Substitutions in a minibinder against the cellulose biosynthesis protein BcsS

The starting design was a 64-residue minibinder that laid its first helix across strands and neighbouring loops of the target, cellulose biosynthesis protein BcsS from Limimaricola. All structures and binding outcomes described here came from computation rather than experiment.

Target sequence: MLRTLRRTALSLLLGCGLAPFAAHADGEYLQFDLGPKDSTAVVSFERSGVSAGALWSRYTDGGAVAFSLTGSRQVTPWGRPVTLRLGPTLRFDDGASIGAKLVAESYTSTGWGGVFAIGEINSIDWSYFSMLEATHQSSGLGLALVLTGDDTGYAEQSLVASKRLGRSDWRLRMGYGFDAREIFVGAALNTF

Starting design: SMSEANKKYVRAYLRVMQKDAAEDKKMTLKEMEEKGKDNPELQAQLANAEGDYAFADELLKELD

Modelled complex:
């Protein structure tokens, strides 16, 4: 059985759909993660239910740039609000690829903070990204489990701790990739 | 058993956290002068900032 060792930096394109419903879905998301071998930058903008995103990924043997443009709709299965996103994607690495992605995300407020869940599948390499994150409001701490991979044999599981900086919209990030066995640190901004 | 490259990134994270905690403490003490030292929300904010600073300091010592 031949296993393809390919480092595909799947985007942590977190199109945060956590804005207030109806009138306040607009916002921006920025993320920068730096590690010994891998670095990632994510930029996302949402205006009137349309999200545009870009990802930069750099790793030892190369890198990738990806773009997406998605439309969103909220549904309420079982009384829980879920945002669905669908749209085209582009990826540039050794060549150019065109695809489509489907995103489902949901946020639940709790008495102590919140829980965010997101799942994404992209037809380029049949890649997937998913995250479950809990944030604790009074301490500003967050903890997330991230699962990502594709059909080239790449898979990664990461644990990400985060901390709100002061009372700002910035969060400091530290994560560990269990497959790569590497720490990364970064920051994220979420204006939603 | 953590690599030196990984340790470098963890130190950078902890130094930023420590600097942020020190600034948060400074701003919280300033608010307490304005709103009163008895404010329980500000007391909790001060305790959190001091705890974050001490936690980062302890871990930085263990990495050395």
């Amino acid at each position: 059985m031949l296993r393809t060792l390919r480092r595909t930096a799947l985007s942590l394109l977190l199109g945060c759909g956590l804005a207030p419903f109806a009138a306040h879905a607009d916002g921006e998301y920025l993320q920068f993660d730096l590690g010994p071998k891998d670095s990632t930058a994510v930029v996302s903008f949402e205006r009137s239910g349309v999200s545009a995103g870009a990802l930069w990924s750099r790793y030892t043997d190369g890198g990738a740039v990806a773009f997406s443009l998605t439309g969103s709709r909220q549904v309420t299965p079982w009384g829980r609000p879920v945002t669905l996103r669908l749209g085209p994607t582009l990826r540039f690495d050794d060549g150019a690829s065109i695809g489509a992605k489907l995103v489902a995300e949901s946020y639940t407020s709790t008495g102590w903070g919140g829980v965010f869940a997101i799942g994404e599948i992209n037809s380029i390499d049949w890649s997937y990204f998913s995250m479950l994150e809990a944030t604790h409001q009074s301490s500003g701490l967050g903890l997330a489990l991230v699962l990502t991979g594709d059909d080239t044999g790449y898979a990664e599981q990461s644990l990400v701790a985060s901390k709100r900086l002061g009372r700002s919209d910035w969060r400091l990030r530290m994560g560990y990739g269990f497959d790569a066995r590497e720490i990364f640190v970064g920051a994220a901004l979420n204006t939603f | 058993s953590m690599s030196e490259a990984n340790k470098k990134y963890v130190r950078a994270y902890l130094r930023v956290m420590q600097k942020d905690a020190a600034e948060d403490k400074k701003m919280t003490l300033k608010e307490m002068e304005e709103k009163g030292k008895d404010n329980p929300e500000l007391q909790a904010q001060l305790a959190n900032a001091e705890g974050d600073y001490a936690f980062a300091d302890e871990l930085l010592k263990e990495l050395d």

Along the first helix, binder Ala5, Asn6, Tyr9, Val10, Tyr13 and Val16 covered a largely nonpolar surface running from target Pro36 to Leu172. Farther along, binder Asp20 and Glu31 met the target loop spanning Leu165 to Arg167. From the second helix, Asp52 formed a salt bridge with target Lys163.

The first variant, Y13E+D20Q, replaced Tyr13, which lay against target Leu172, Arg173, Met174 and Val185, and Asp20, which touched target Leu165 and hydrogen-bonded to the Gly166 backbone. With both substitutions made, recognition of the target was predicted to deteriorate. No reliable binding arrangement emerged, and the start remained the working design. A charge on a nonpolar patch was a plausible cause, but the two effects could not be separated.

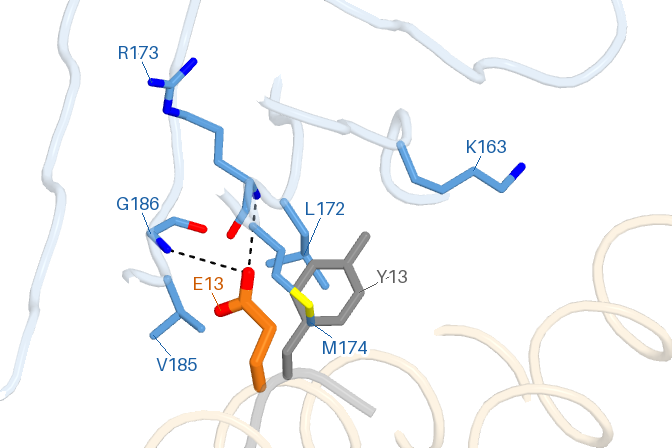
Y13E is shown near target Leu172, Arg173, Met174 and Val185, with the old side chain gray, the new one orange and target residues blue. Dashes in these pictures mark polar contacts in a single prediction; the discussion ignores those that don't recur across predictions.

M17L changed a first-helix methionine that grazed target Leu172. This variant was predicted to outperform the working design and replaced it. Leu17 made only light contact with target Lys163 and Leu172, so the gain may have reflected a less flexible side chain that suits a helix.

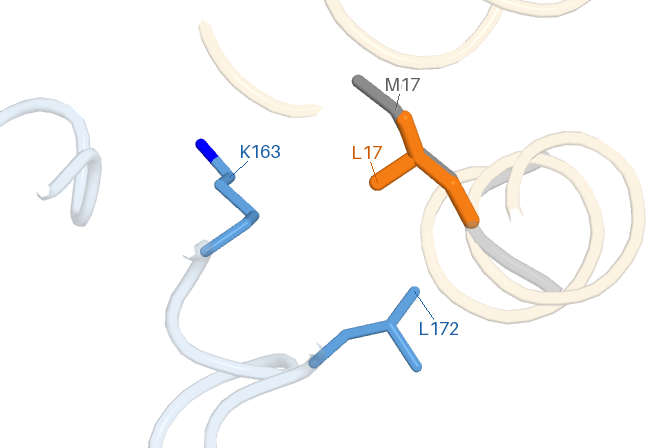
M17L is shown beside target Lys163 and Leu172.

Y13F removed the hydroxyl from the ring resting on target Leu172, Arg173, Met174 and Val185. Its effect was to raise predicted affinity, and it was carried forward. Phe13 kept the first three contacts, suggesting that this mostly nonpolar site preferred a ring with no polar tip.

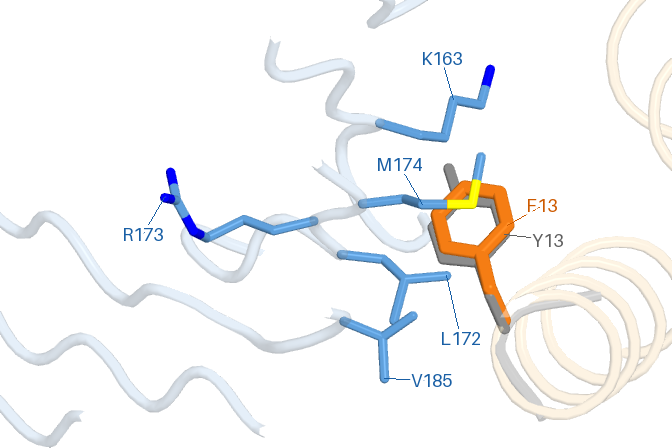
Y13F is shown with target Leu172, Arg173, Met174 and Val185.

F13L exchanged that ring, seated on target Leu172, Arg173 and Met174, for a branched aliphatic group. With this change, recognition was expected to deteriorate sharply, and Phe13 stayed. The variant could not be placed with confidence, which implied that hydrophobicity alone could not replace a broad, flat ring.

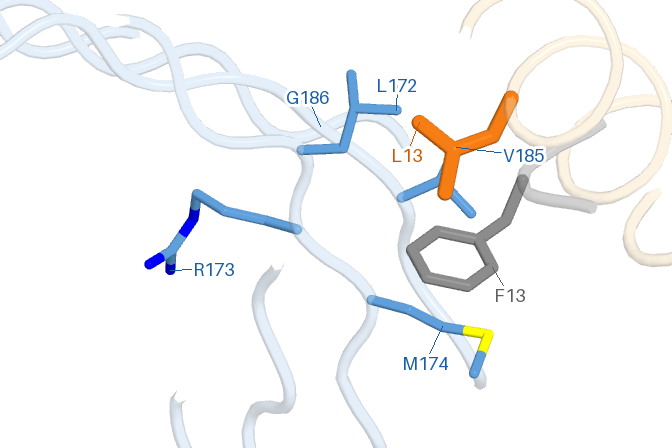
F13L is shown against target Leu172, Arg173 and Met174.

Q45S shortened a second-helix glutamine that hydrogen-bonded to target Arg167. In predicted standing, the variant roughly matched the working design, and it was not adopted. Ser45 only brushed the arginine, so the bond had probably contributed little.

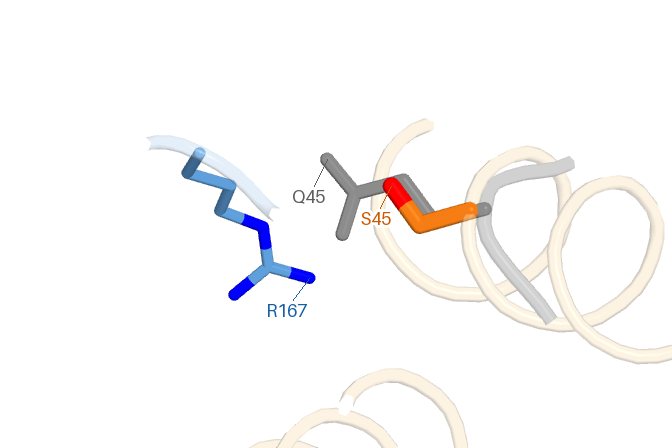
Q45S is shown next to target Arg167.

N48W put a large ring in place of a second-helix asparagine in marginal contact with target Ser139 and Lys163. It left modelled affinity about unchanged and was not retained. Trp48 lay against target His136, Ser139 and Leu141, while binder Gln45 lost its bond to target Arg167. The extra packing apparently brought no net benefit.

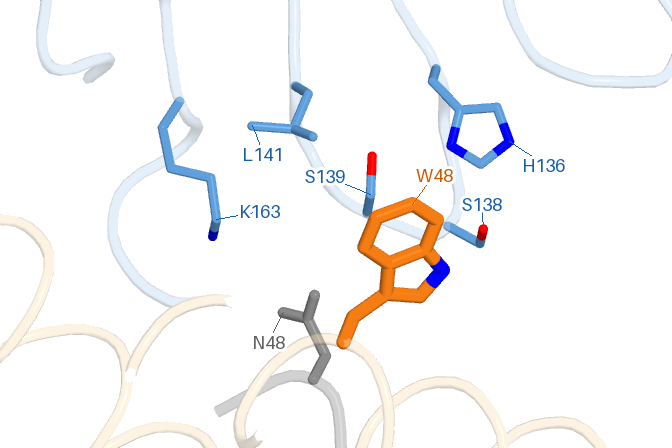
N48W is shown among target His136, Ser139, Leu141 and Lys163.

N6D altered the asparagine that hydrogen-bonded to the backbone of target Arg181 and Ile183 and rested against Glu182 and Ile183. With aspartate there, recognition was predicted to decline, so Asn6 was kept. Asp6 retained only the packing on Ile183. Binder Val10 lost target Met174, although binder Met2 and Phe13 gained contacts. Aspartate lacks the amide's hydrogen-bond donor, a likely reason for the lost bonds, and target Glu182 may also have repelled it.

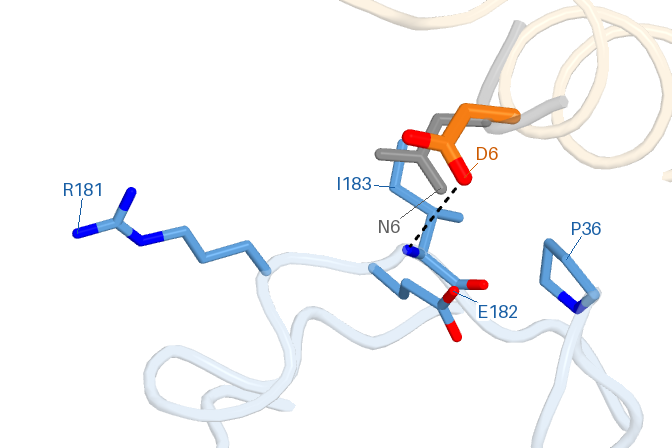
N6D is shown with target Arg181, Glu182 and Ile183.

V10E introduced a charge where valine had touched target Met174 and Ile183. The variant was computed to be about level with the working design and was set aside. Glu10 only skimmed those residues, and binder Thr28 and Gln45 lost hydrogen bonds to target Arg167. New contacts from binder Met2 to target Pro36, Lys37 and Glu182 may have compensated.

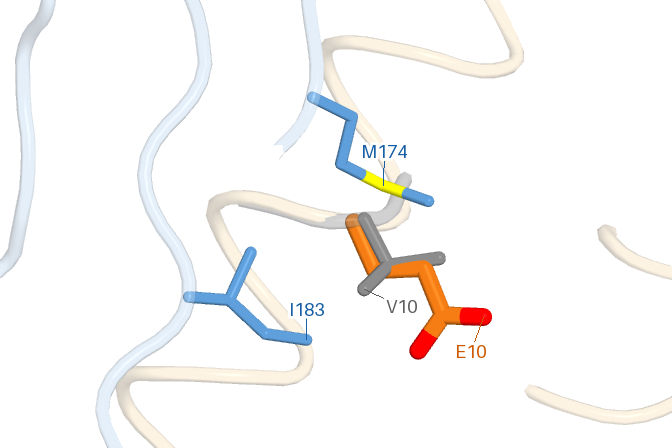
V10E is shown beside target Met174 and Ile183.

N6Y+Y9T replaced both the backbone-bonding Asn6 and Tyr9, which nestled against target Leu34, Gly35, Pro36, Ile183 and Val185 and hydrogen-bonded to the Gly35 backbone. The pair greatly lowered predicted affinity and was dropped. No dependable bound structure was obtained. Two neighbouring anchors had probably been disturbed, though the share of each was unclear.

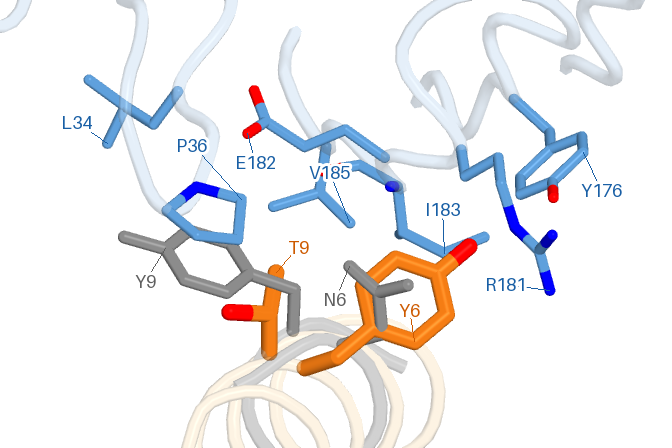
N6Y+Y9T is laid onto the earlier design's pose, near target Leu34, Pro36, Arg181, Glu182 and Ile183.

Y9S changed only the tyrosine, whose ring spanned target Leu34 to Pro36, Ile183 and Val185. With serine in its place, recognition was expected to worsen severely, and Tyr9 remained. The binder's placement became uncertain, presumably because serine was too short to fill the site or carry its hydroxyl to target Gly35.

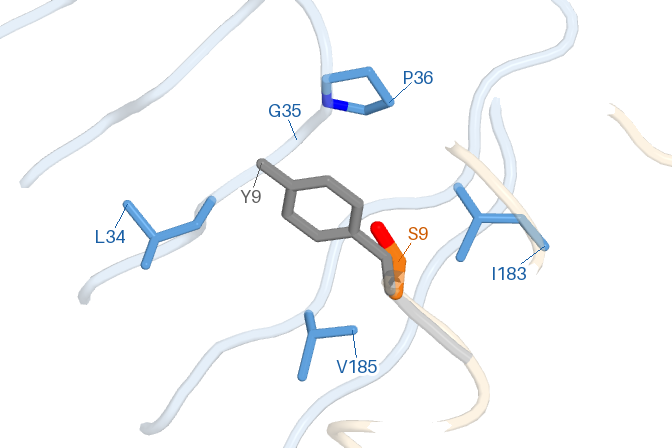
Y9S is shown with target Leu34, Gly35, Pro36, Ile183 and Val185.

L59M altered a second-helix leucine with no lasting contact to the target. The variant was predicted to surpass the working design and took its place. Met59 also stayed off the interface, but binder Asn48 gained a hydrogen bond to target Lys163. A small adjustment of the second helix was one possible explanation.

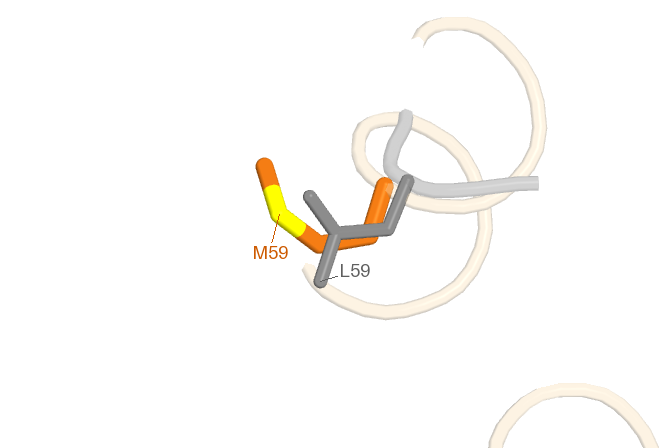
L59M is shown with no target residue close enough to be drawn.

Y9H put a smaller, more polar ring in place of the tyrosine bridging the target's Gly35 loop and Ile183 strand. It reduced computed affinity and was not kept. His9 still touched target Gly35, Pro36 and Val185 but lost Leu34, Ile183 and the backbone hydrogen bond, consistent with insufficient reach.

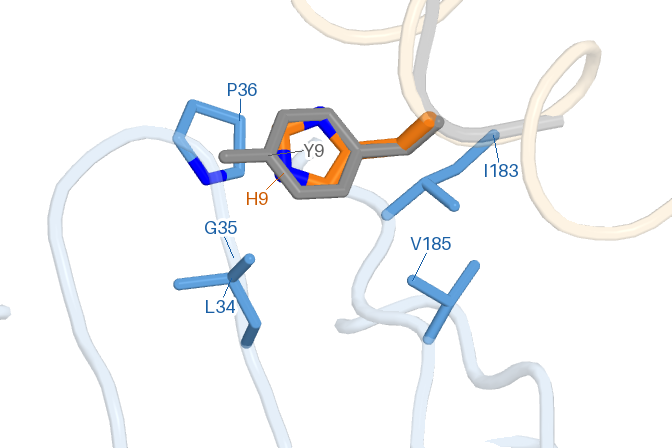
Y9H is shown near target Leu34, Gly35, Pro36, Ile183 and Val185.

Y9W placed a larger ring at the same site, where tyrosine bonded to target Gly35. With this substitution, recognition was predicted to deteriorate greatly, leaving the working design as it was. No convincing binding mode was found. Together with the serine and histidine results, this suggested a site fitted to tyrosine's size and hydroxyl position.

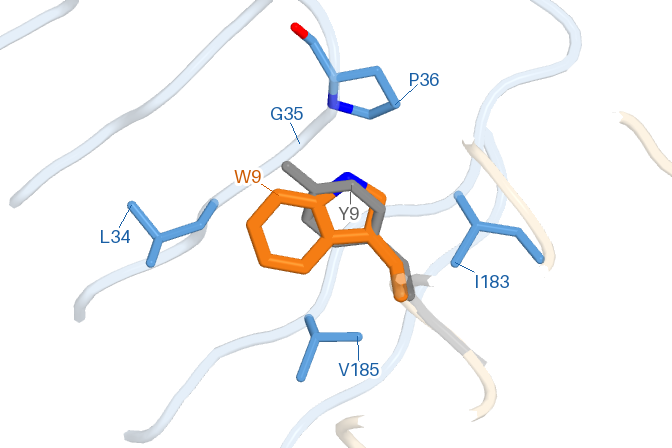
Y9W is shown among target Leu34, Gly35, Pro36, Ile183 and Val185.

N6D was then made in the design carrying Met59, again removing the amide bonded to target Arg181 and Ile183. The variant was predicted to underperform the working design and was discarded. Asp6 once more touched only target Ile183, which binder Tyr9 now lost, while binder Phe13 gained target Val185. The repeated loss of both backbone bonds made them the likely cause.

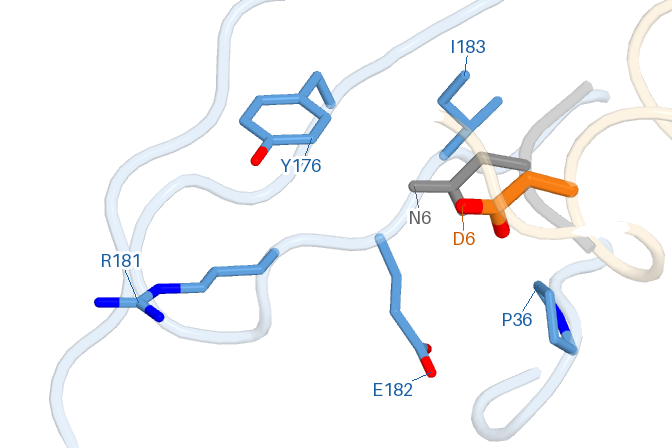
N6D is shown near target Pro36, Tyr176, Arg181, Glu182 and Ile183.

E23K+Q45M reversed the charge of first-helix Glu23, which had no persistent target contact, and replaced Gln45, by then only grazing target Arg167. The pair raised predicted affinity, and both were carried forward. Lys23 remained off the interface and Met45 scarcely reached the arginine. The contacts did not explain the gain, and neither substitution could be credited alone.

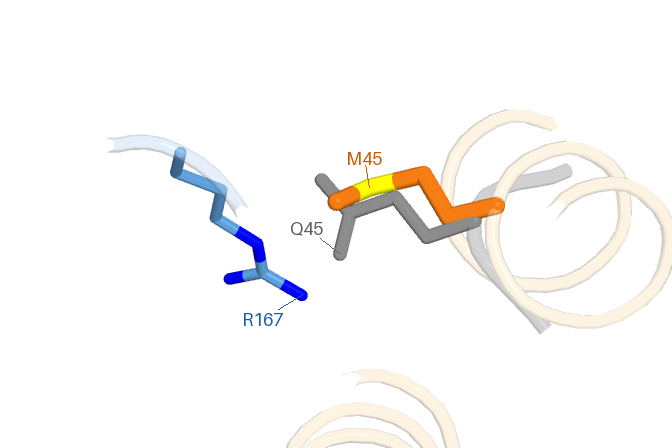
Q45M is shown beside target Arg167.

N6H substituted an imidazole for the amide that held the backbone of target Arg181 and Ile183. With histidine there, recognition was expected to weaken, and Asn6 was retained. His6 hydrogen-bonded to target Glu182 and touched Ile183, but both original bonds disappeared, as did the contact from binder Val10 to Ile183. One new bond apparently could not replace the pair.

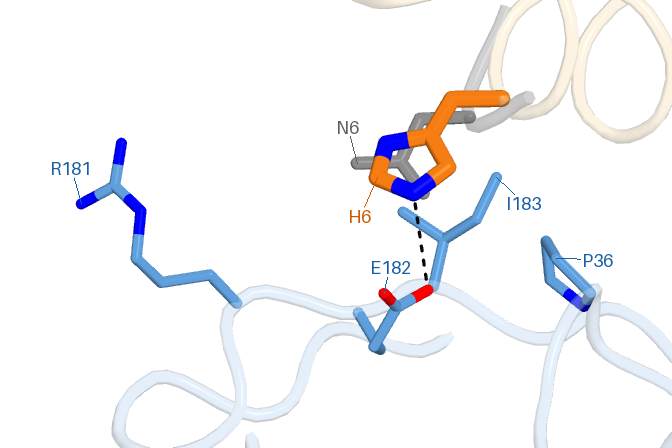
N6H is shown with target Arg181, Glu182 and Ile183.

F13V put a small branched side chain where the ring covered target Leu172, Arg173 and Met174. Its predicted standing fell far below the working design, and it was not adopted. Val13 reached only Leu172. Binder Ala5 also lost target Pro36, and Asn6 lost target Arg181 and Glu182, suggesting that the ring helped seat the whole helix.

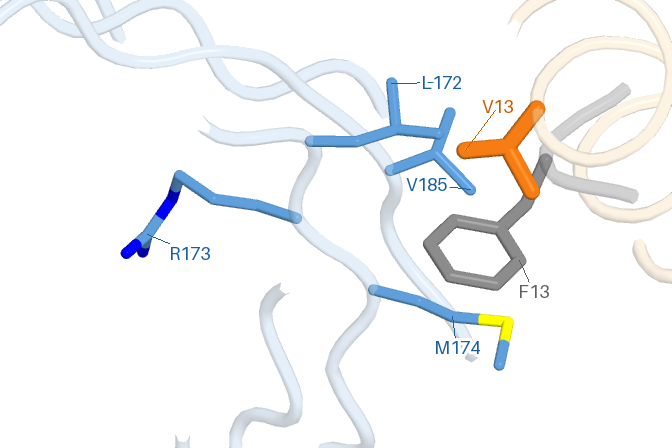
F13V is shown against target Leu172, Arg173, Met174 and Val185.

The best design overall carried Y13F+M17L+E23K+Q45M+L59M. It was predicted to bind far better than the start, with a confidently modelled interface.

Final design: SMSEANKKYVRAFLRVLQKDAAKDKKMTLKEMEEKGKDNPELQAMLANAEGDYAFADEMLKELD

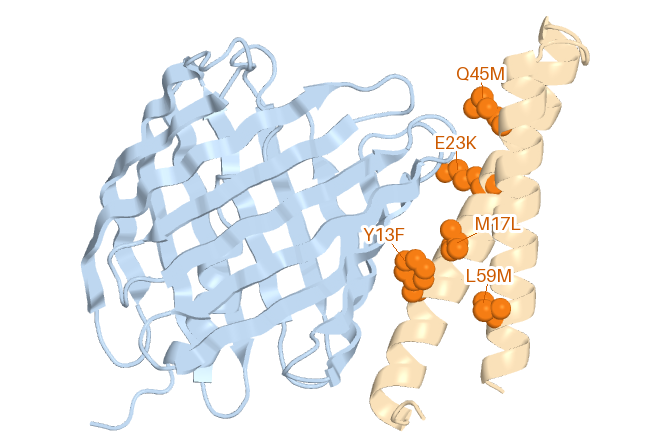
The final complex is shown with the target pale blue, the binder pale orange and side chains that differ from the start as orange spheres.

The predictions favored a binder anchored by three first-helix residues: Asn6, whose amide bonded to the backbone of target Arg181 and Ile183; Tyr9, which filled the site beside target Pro36 and bonded to Gly35; and Phe13, a nonpolar ring over target Leu172 to Met174. In the final model, binder Asp20, Thr28 and Glu31 also held the target's Arg167 loop, while Leu17, Asn48 and Asp52 engaged target Lys163. Binder positions 10, 45 and 48 tolerated the changes tried, and Met59 and the Lys23 and Met45 pair were favored despite little direct contact. The predictions argued against aspartate or histidine at position 6, a smaller or bulkier residue at position 9, and loss of the aromatic ring at position 13.